The starting design is a nanobody modelled against a ferredoxin. It lies across a mostly helical surface of the target, touching it with all three CDR loops and several framework residues. All structures and binding outcomes here are computational predictions, not measurements.

Target sequence: MNQQYQDCLEACKKCLEACNHCFDACLSEEDVKMMADCIRSDRECADACAFAITAMQSNSPHVREICGLCAEICEACADECAKHDHDHCQHCAEACRKCAEECRKMAV

Starting design: QVQLVESGGGLVQAGGSLRLSCAASGFTGLPLVMAWYRQAPGKEREWVAAIGTDTGTTKYADSVKGRFTISRDNAKNTVYLQMNSLKPEDTAVYYCYVLDRDEYWGQGTQVTVSA

The predicted pose of the binder on its target:
Amino acid sequence: MNQQYQDCLEACKKCLEACNHCFDACLSEEDVKMMADCIRSDRECADACAFAITAMQSNSPHVREICGLCAEICEACADECAKHDHDHCQHCAEACRKCAEECRKMAV
Amino acid sequence: QVQLVESGGGLVQAGGSLRLSCAASGFTGLPLVMAWYRQAPGKEREWVAAIGTDTGTTKYADSVKGRFTISRDNAKNTVYLQMNSLKPEDTAVYYCYVLDRDEYWGQGTQVTVSA
């Protein structure tokens, strides 16, 4: 597995972890419906990262397309999480931005 | 055709217990979040408890921690609220809330706790 794969894989693992943590932390807010968009985005992004990780580790012939989709989903998640002042949302936004950057490199 | 059907409400004396159920139908998969809200007369609807469908993570409002337990049966797409050590201030209409692509609310079930 080359260096570009390793960097993208690491970014996706960190993003997956951050999105799952953020999802869980959002459930502890007193008004879950106020965090609905963040919760939805965290779930979708975590699923996309998990899929991209599997594709890279199994040398899928579709890794370019999967990482391209992952980058789009991570950007949307970062945009949504950045709207919220909670530390877990801001951390998630940072991890998603980095993951999107690495996934875009994989999709070229 | 999404439907949420709450049941289990009623009249109970302080210190008693009730178990609410919310059966969800019309979803193509598991919803992201299932939750309970309540609304007492003349007050705003307030969050009570939530459960993340995939991870099973549960969260509770401070006013019910240690007394209420949220749980789910994914095979039946049903969420439960076990309410123990009930107090008169728990009197309210309890609403099932489900988050998927959209938000869905049940019709509500009345819980009345007498002194």

Residues are numbered sequentially along each chain, not by an antibody scheme. At the center, the binder's Val33 and Leu99 cover a hydrophobic patch formed by the target's Leu27, Ala36 and Ile39. On one side, the binder's Leu32 leans on the target's Arg40 and Arg43, and its Asp54 pairs with Arg43. On the other, the binder's Tyr97 and Trp105 flank the target's Lys33, while its Tyr37 hydrogen-bonds to Asp31.

## Trial 1: G52N and L99F

What happens with G52N in CDR2 and L99F in CDR3? The variant scores below the parent sequence, the best design so far.

The binder's Gly52 only grazes the target's Leu27, while its Leu99 rests on Ala36 and Ile39. Both replacements add bulk and may crowd these spots, but the model cannot place the variant reliably, so the new contacts are unknown.

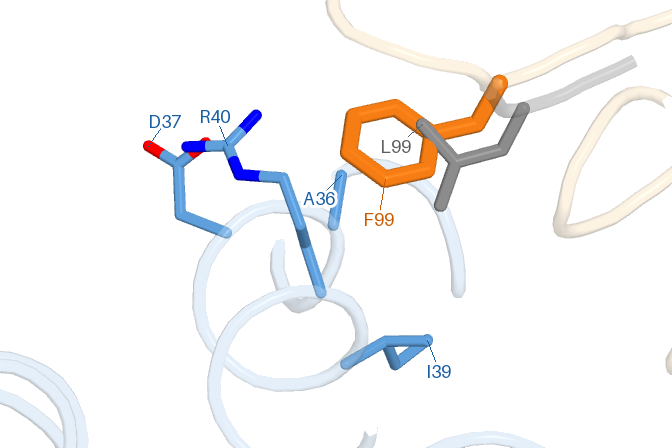
L99F beside the target's Ala36, Asp37, Ile39 and Arg40, with the old side chain gray, the new one orange and target residues blue. These views use one predicted model apiece and draw its polar contacts as dashes; the discussion ignores those that don't recur across predictions.

## Trial 2: V33S and L99E

Does the interface accept V33S in CDR1 together with L99E? The pair is predicted to be strongly deleterious.

The binder's Val33 and Leu99 meet over the target's Ile39. No dependable pose emerges, but serine offers less hydrophobic surface, and burying a glutamate means stripping water from its charge. Either could undermine the central patch.

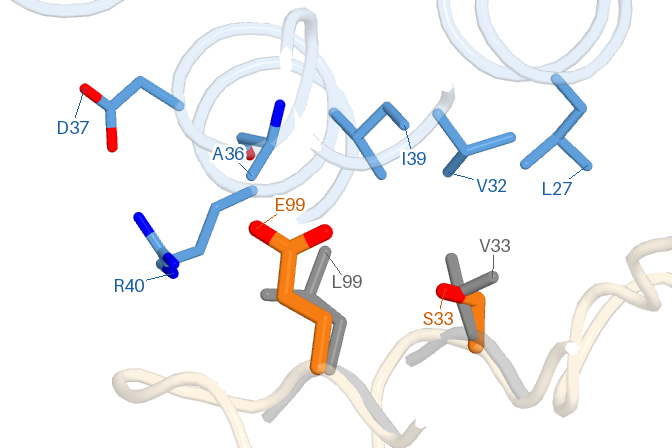
V33S and L99E, laid onto the earlier design's pose, near the target's Leu27, Ala36 and Ile39.

## Trial 3: T55I and K59L

How do two hydrophobic mutations in CDR2, T55I and K59L, fare? The modelled interface deteriorates sharply.

The binder's Thr55 has no lasting target contact, whereas its Lys59 lies along the target's Leu27 and Ser28. The variant's placement is uncertain. Perhaps this partly polar edge suits side chains that can hydrogen-bond, to the target or to water.

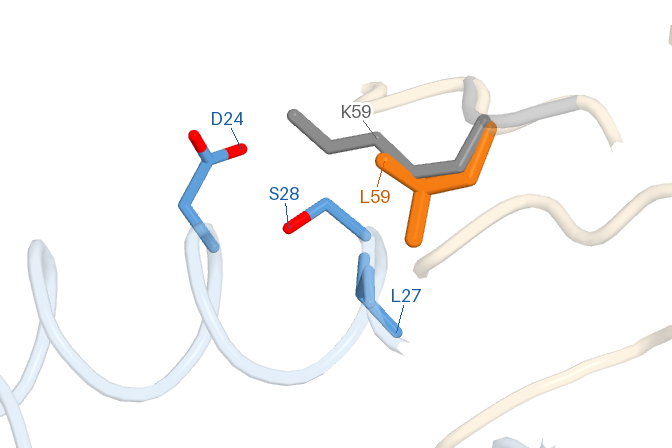
K59L, laid onto the earlier design's pose, with the target's Asp24, Leu27 and Ser28.

## Trial 4: L32E and D54W

What follows from combining L32E with D54W? Affinity is expected to fall substantially.

The binder's Leu32 lies against the target's Arg40 and Arg43, and its Asp54 forms a salt bridge with Arg43. Glutamate might seem a natural partner for arginines, but their long stems also offer a surface for hydrophobic packing. The variant gives up both the leucine and the aspartate, and without a trustworthy pose we cannot say which matters more.

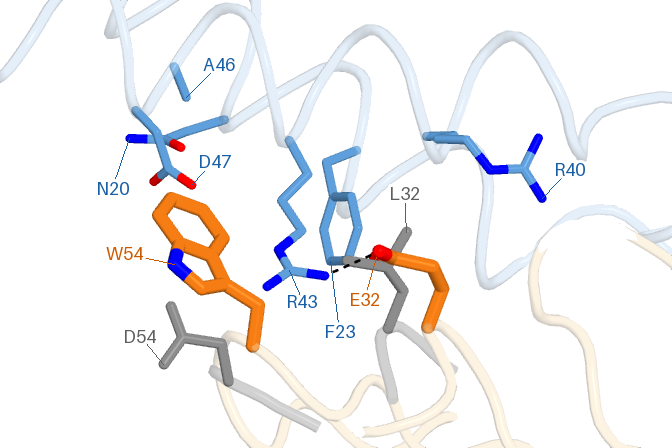
L32E and D54W near the target's Phe23, Arg40 and Arg43.

## Trial 5: T55A and Y97R

And T55A with Y97R in CDR3? This combination is computed to be highly unfavorable.

The binder's Thr55 has little contact to lose, but its Tyr97 rests against the target's Lys33. Arginine would replace that ring with a positive charge next to another. Repulsion is a plausible cause, though the variant has no settled position to confirm it.

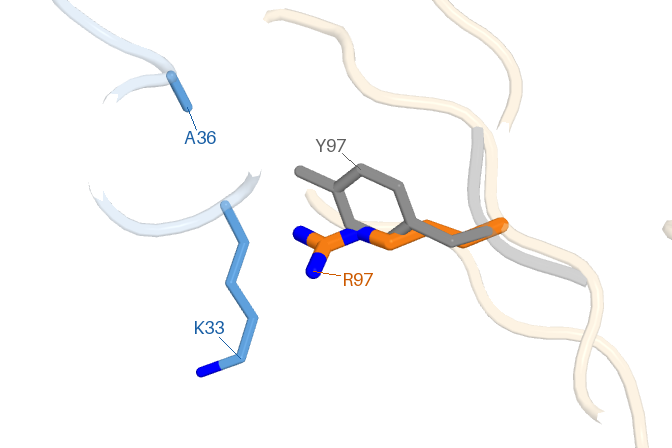
Y97R, laid onto the earlier design's pose, with the target's Lys33 and Ala36.

## Trial 6: L32W and L99I

What do L32W and L99I do together? The modelled interface improves, and the variant becomes the parent sequence.

The binder's Trp32 keeps leucine's contacts with the target's Arg40 and Arg43 and also reaches Phe23. A broad aromatic ring suits both arginine and phenylalanine neighbors. The binder's Ile99 still covers the target's Ala36 and Ile39 and adds Val32, which the binder's Ala50 now touches too. The wider packing probably outweighs a lost backbone hydrogen bond between the binder's Asp100 and the target's Arg40, although neither mutation can be credited alone.

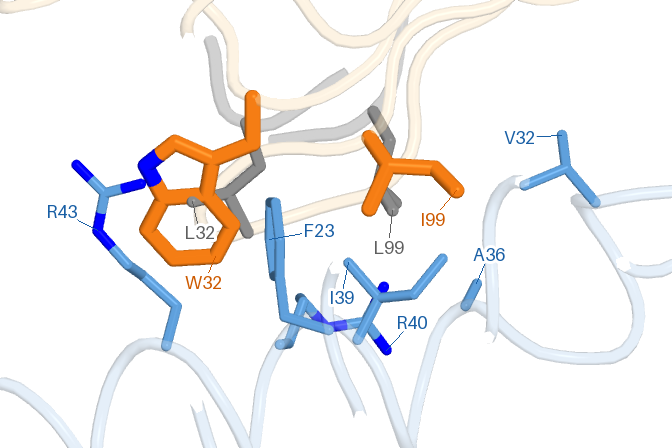
L32W and L99I among the target's Phe23, Val32, Ala36, Ile39, Arg40 and Arg43.

## Trial 7: D54K and D102N

What is the effect of exchanging two acidic residues, through D54K and D102N? It is predicted to be about neutral, and the parent sequence stays.

The binder's Lys54 gives up the salt bridge to the target's Arg43 and finds no steady partner. Its Asn102, like the aspartate before it, only brushes the target's Arg40. Meanwhile the binder's Arg101 pairs with the target's Asp47, which may compensate. The bridge to Arg43 thus appears dispensable, at least here.

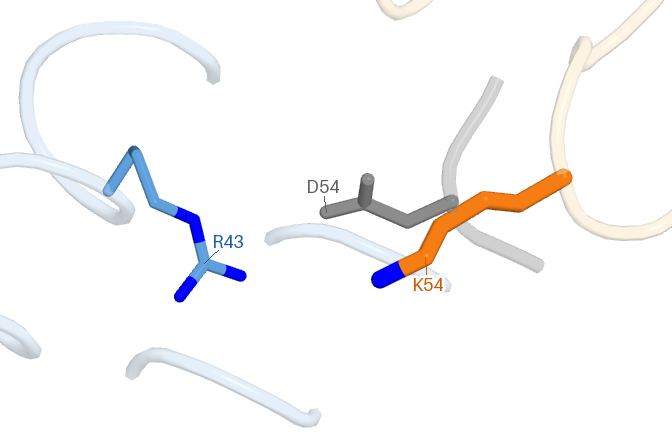
D54K with the target's Arg43.

## Trial 8: D54S and I99E

How does D54S fare alongside I99E? The variant scores below the parent sequence.

Serine cannot form a salt bridge with the target's Arg43, but the previous trial tolerated that loss. Suspicion therefore falls on the binder's Glu99, a charge where isoleucine covered the target's Val32, Ala36 and Ile39. This remains an inference, since the pose is unresolved.

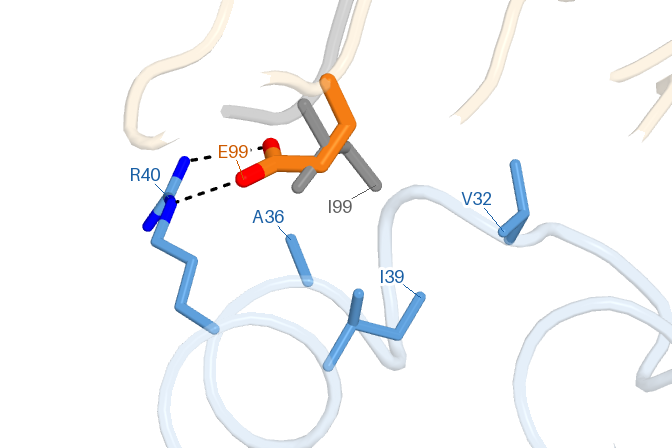
I99E with the target's Val32, Ala36, Ile39 and Arg40.

## Trial 9: T57I and Y97Q

What about T57I in CDR2 with Y97Q? The two are expected to reduce affinity greatly.

The binder's Thr57 hydrogen-bonds to the target's Asp24 and touches Leu27, and isoleucine lacks the hydroxyl for that bond. At binder position 97, glutamine removes the flat ring lying against the target's Lys33. Both losses could matter, and the model offers no firm arrangement to separate them.

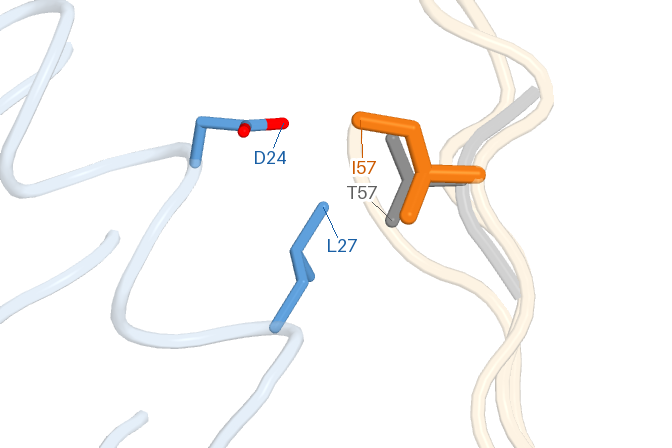
T57I, laid onto the earlier design's pose, with the target's Asp24 and Leu27.

## Trial 10: W32E and I99L

Where do W32E and I99L take the design? The modelled interface deteriorates severely.

The new contacts cannot be read with confidence. Leucine at binder position 99 already served in the starting design, so the likelier cause is trading Trp32, spread over the target's Phe23, Arg40 and Arg43, for glutamate. Opposite charge seems a poor substitute for packing here.

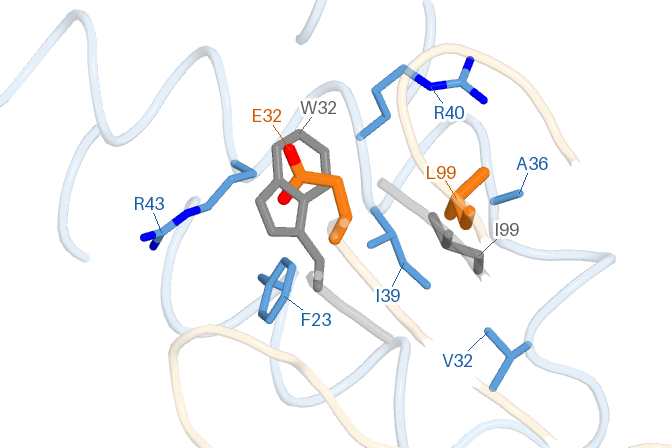
W32E and I99L near the target's Phe23, Ile39, Arg40 and Arg43.

## Trial 11: T57R and I99T

What comes of T57R paired with I99T? The result scores far below the parent sequence.

Arginine at binder position 57 could in principle replace threonine's hydrogen bond to the target's Asp24. Threonine at binder position 99 is branched like isoleucine, but it is smaller and brings a hydroxyl to the target's Val32, Ala36 and Ile39. Poorer coverage there is a reasonable guess, though no reliable pose supports it.

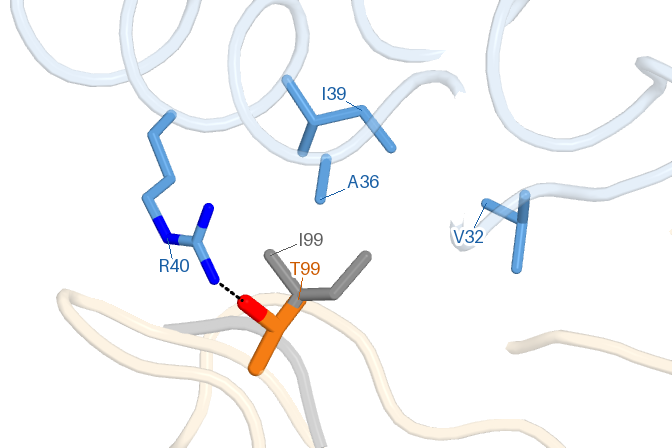
I99T with the target's Val32, Ala36, Ile39 and Arg40.

## Trial 12: D54Q and Y97Q

How do two glutamines, D54Q and Y97Q, compare with the parent sequence? They are computed to be very unfavorable.

The binder loses the charge facing the target's Arg43 and the ring beside Lys33, and its placement becomes uncertain. Three variants lacking the binder's Tyr97 have now fallen steeply. That suggests the ring matters, although each carried a second mutation.

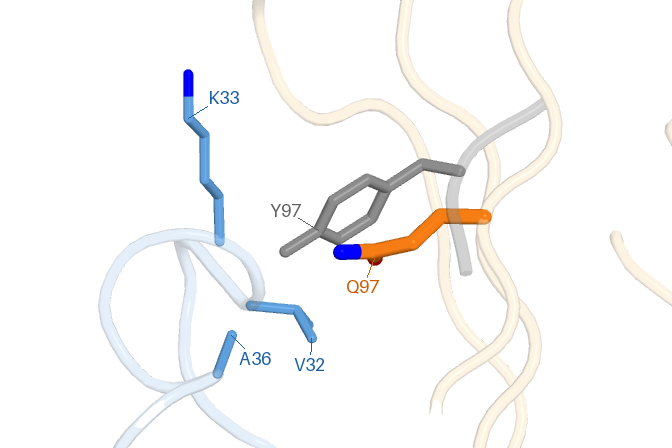
Y97Q with the target's Val32, Lys33 and Ala36.

## Trial 13: K59N and I99L

What happens when K59N accompanies I99L? The pair is predicted to be beneficial, and both mutations enter the parent sequence.

The binder's Lys59 simply rested against the target's Ser28. Asn59 keeps that contact and hydrogen-bonds to the backbone of Leu27 and Ser28, a job well suited to a short amide. The binder's Leu99 holds the target's Ala36 and Ile39 but lets go of Val32. Elsewhere, the binder's Arg101 gains a salt bridge to the target's Glu44, while its Glu103 loses one to Lys33. The new backbone bonds may explain the gain, but their effect is not isolated.

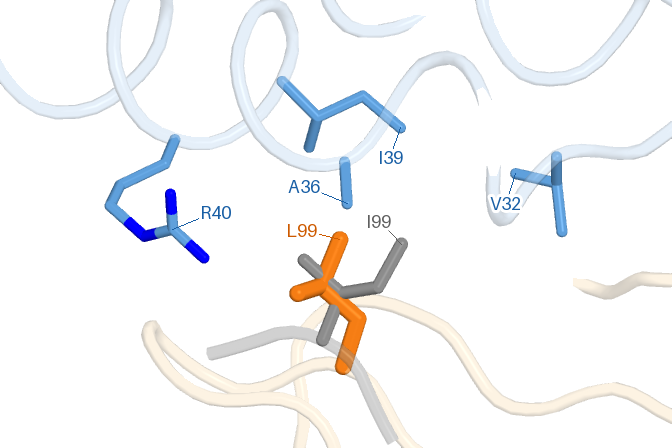
I99L with the target's Val32, Ala36, Ile39 and Arg40.

## Trial 14: G52Q and T57R

What do the longer side chains of G52Q and T57R bring? The variant scores roughly level with the parent sequence, which is retained.

The binder's Gln52 presses on the target's Leu27, which glycine hardly reached, and hydrogen-bonds to Ser28. Its Arg57 forms a salt bridge with the target's Asp24. However, the binder's Asp54 loses its bridge to Arg43, and its Thr55 loses a hydrogen bond to Asp24. Gains and losses seem to cancel. Since arginine can fit here, I99T looks the likelier problem in trial 11.

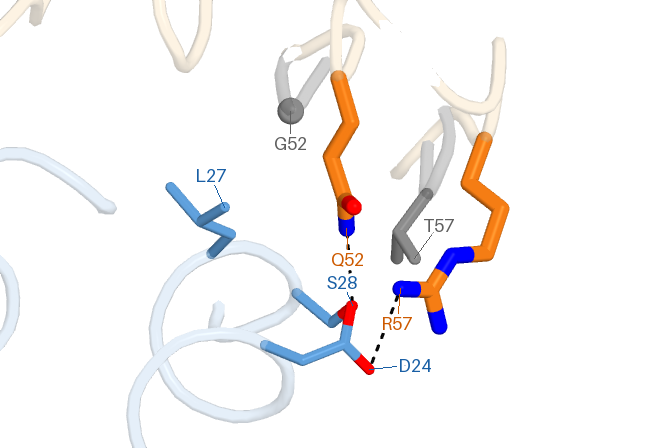
G52Q and T57R with the target's Asp24, Leu27 and Ser28.

## Trial 15: A50V and L99I

How does the design respond to A50V in CDR2 with L99I? They are expected to enhance affinity, and both are carried forward.

The binder's Val50 meets the target's Val32, as alanine did, with more hydrophobic surface. Its Ile99 touches the target's Arg40 as well as Ala36 and Ile39. The binder's Glu103 regains its salt bridge to Lys33, while its Arg101 releases Arg40 and Glu44. Snugger packing is a plausible explanation. Because improved variants have swapped leucine and isoleucine in both directions, neither is established as superior at position 99.

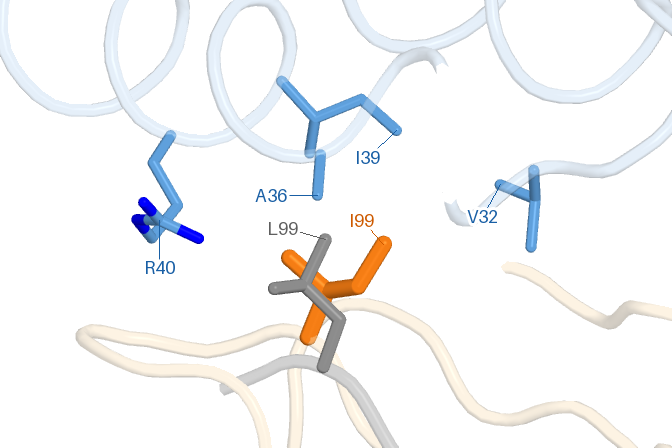
L99I with the target's Val32, Ala36, Ile39 and Arg40.

## Trial 16: V33I and I99V

What if one binder residue gains a carbon and another loses one, through V33I and I99V? The modelled interface deteriorates markedly.

The binder's Ile33 keeps valine's contacts with the target's Phe23 and Leu27 and adds Ile39. Its Val99, however, reaches only the target's Ala36, losing Ile39 and Arg40. Covering Ile39 from a different position apparently does not make up for the shorter side chain, though crowding by Ile33 could also contribute.

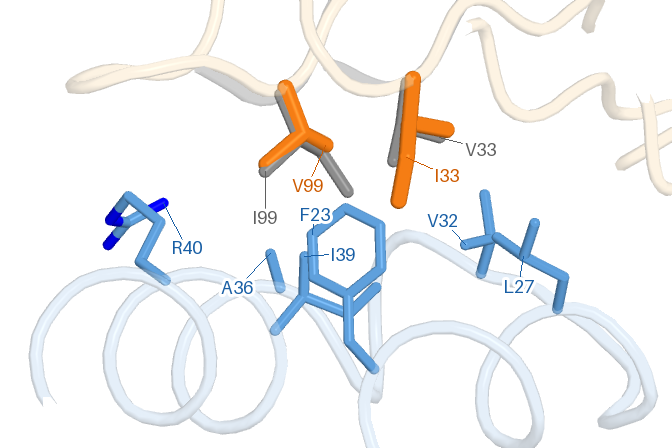
V33I and I99V near the target's Phe23, Leu27, Ala36, Ile39 and Arg40.

## Trial 17: D54L and E103G

What is the outcome of D54L with E103G in CDR3? The combination is predicted to be severely deleterious.

The binder's Leu54 trades the salt bridge with the target's Arg43 for contact with Phe23. Its Glu103 had bridged the target's Lys33 and Arg40 and touched Ala36, despite sitting near the like-charged Asp37. Glycine keeps none of these contacts and may loosen the loop. Since losing Asp54 was tolerated earlier, E103G is the stronger suspect.

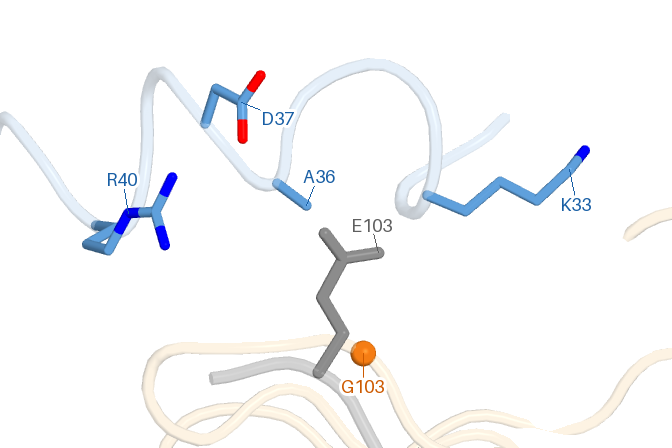
E103G with the target's Lys33, Ala36, Asp37 and Arg40.

## What the predictions favor

The best design comes from trial 15 and differs from the start by L32W, A50V, K59N and L99I. It scores far above the starting design, and its interface is modelled with confidence.

Final design: QVQLVESGGGLVQAGGSLRLSCAASGFTGLPWVMAWYRQAPGKEREWVAVIGTDTGTTNYADSVKGRFTISRDNAKNTVYLQMNSLKPEDTAVYYCYVIDRDEYWGQGTQVTVSA

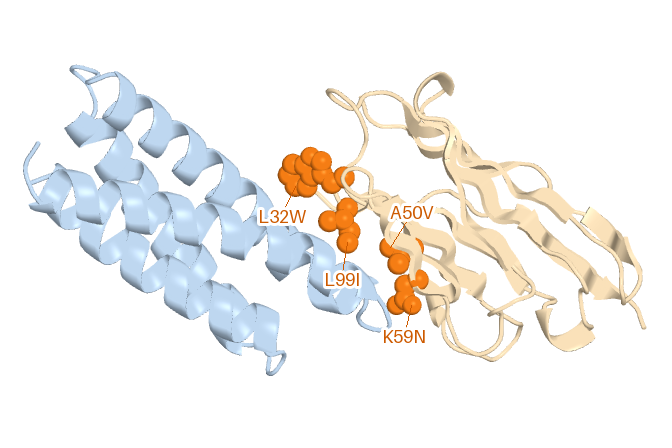
The final complex, with the target pale blue, the binder pale orange and side chains that differ from the start as orange spheres.

The predictions favor a well-filled hydrophobic center. That means isoleucine or leucine at binder position 99 over the target's Ala36 and Ile39, valine at 33 on Leu27, valine at 50 on Val32, and tryptophan at 32 across Phe23, Arg40 and Arg43.

Around this center, they favor the binder's Tyr97 against the target's Lys33, its Glu103 between Lys33 and Arg40, its Asn59 bonding to the backbone of Leu27 and Ser28, and a hydrogen-bond donor at 57 facing Asp24. The salt bridge from the binder's Asp54 appears more negotiable.

Since every mutation came in a pair, these preferences are inferences. They argue against glutamate at binder position 32, against polar or shorter side chains at 99, and against removing the ring at 97 or the acid at 103.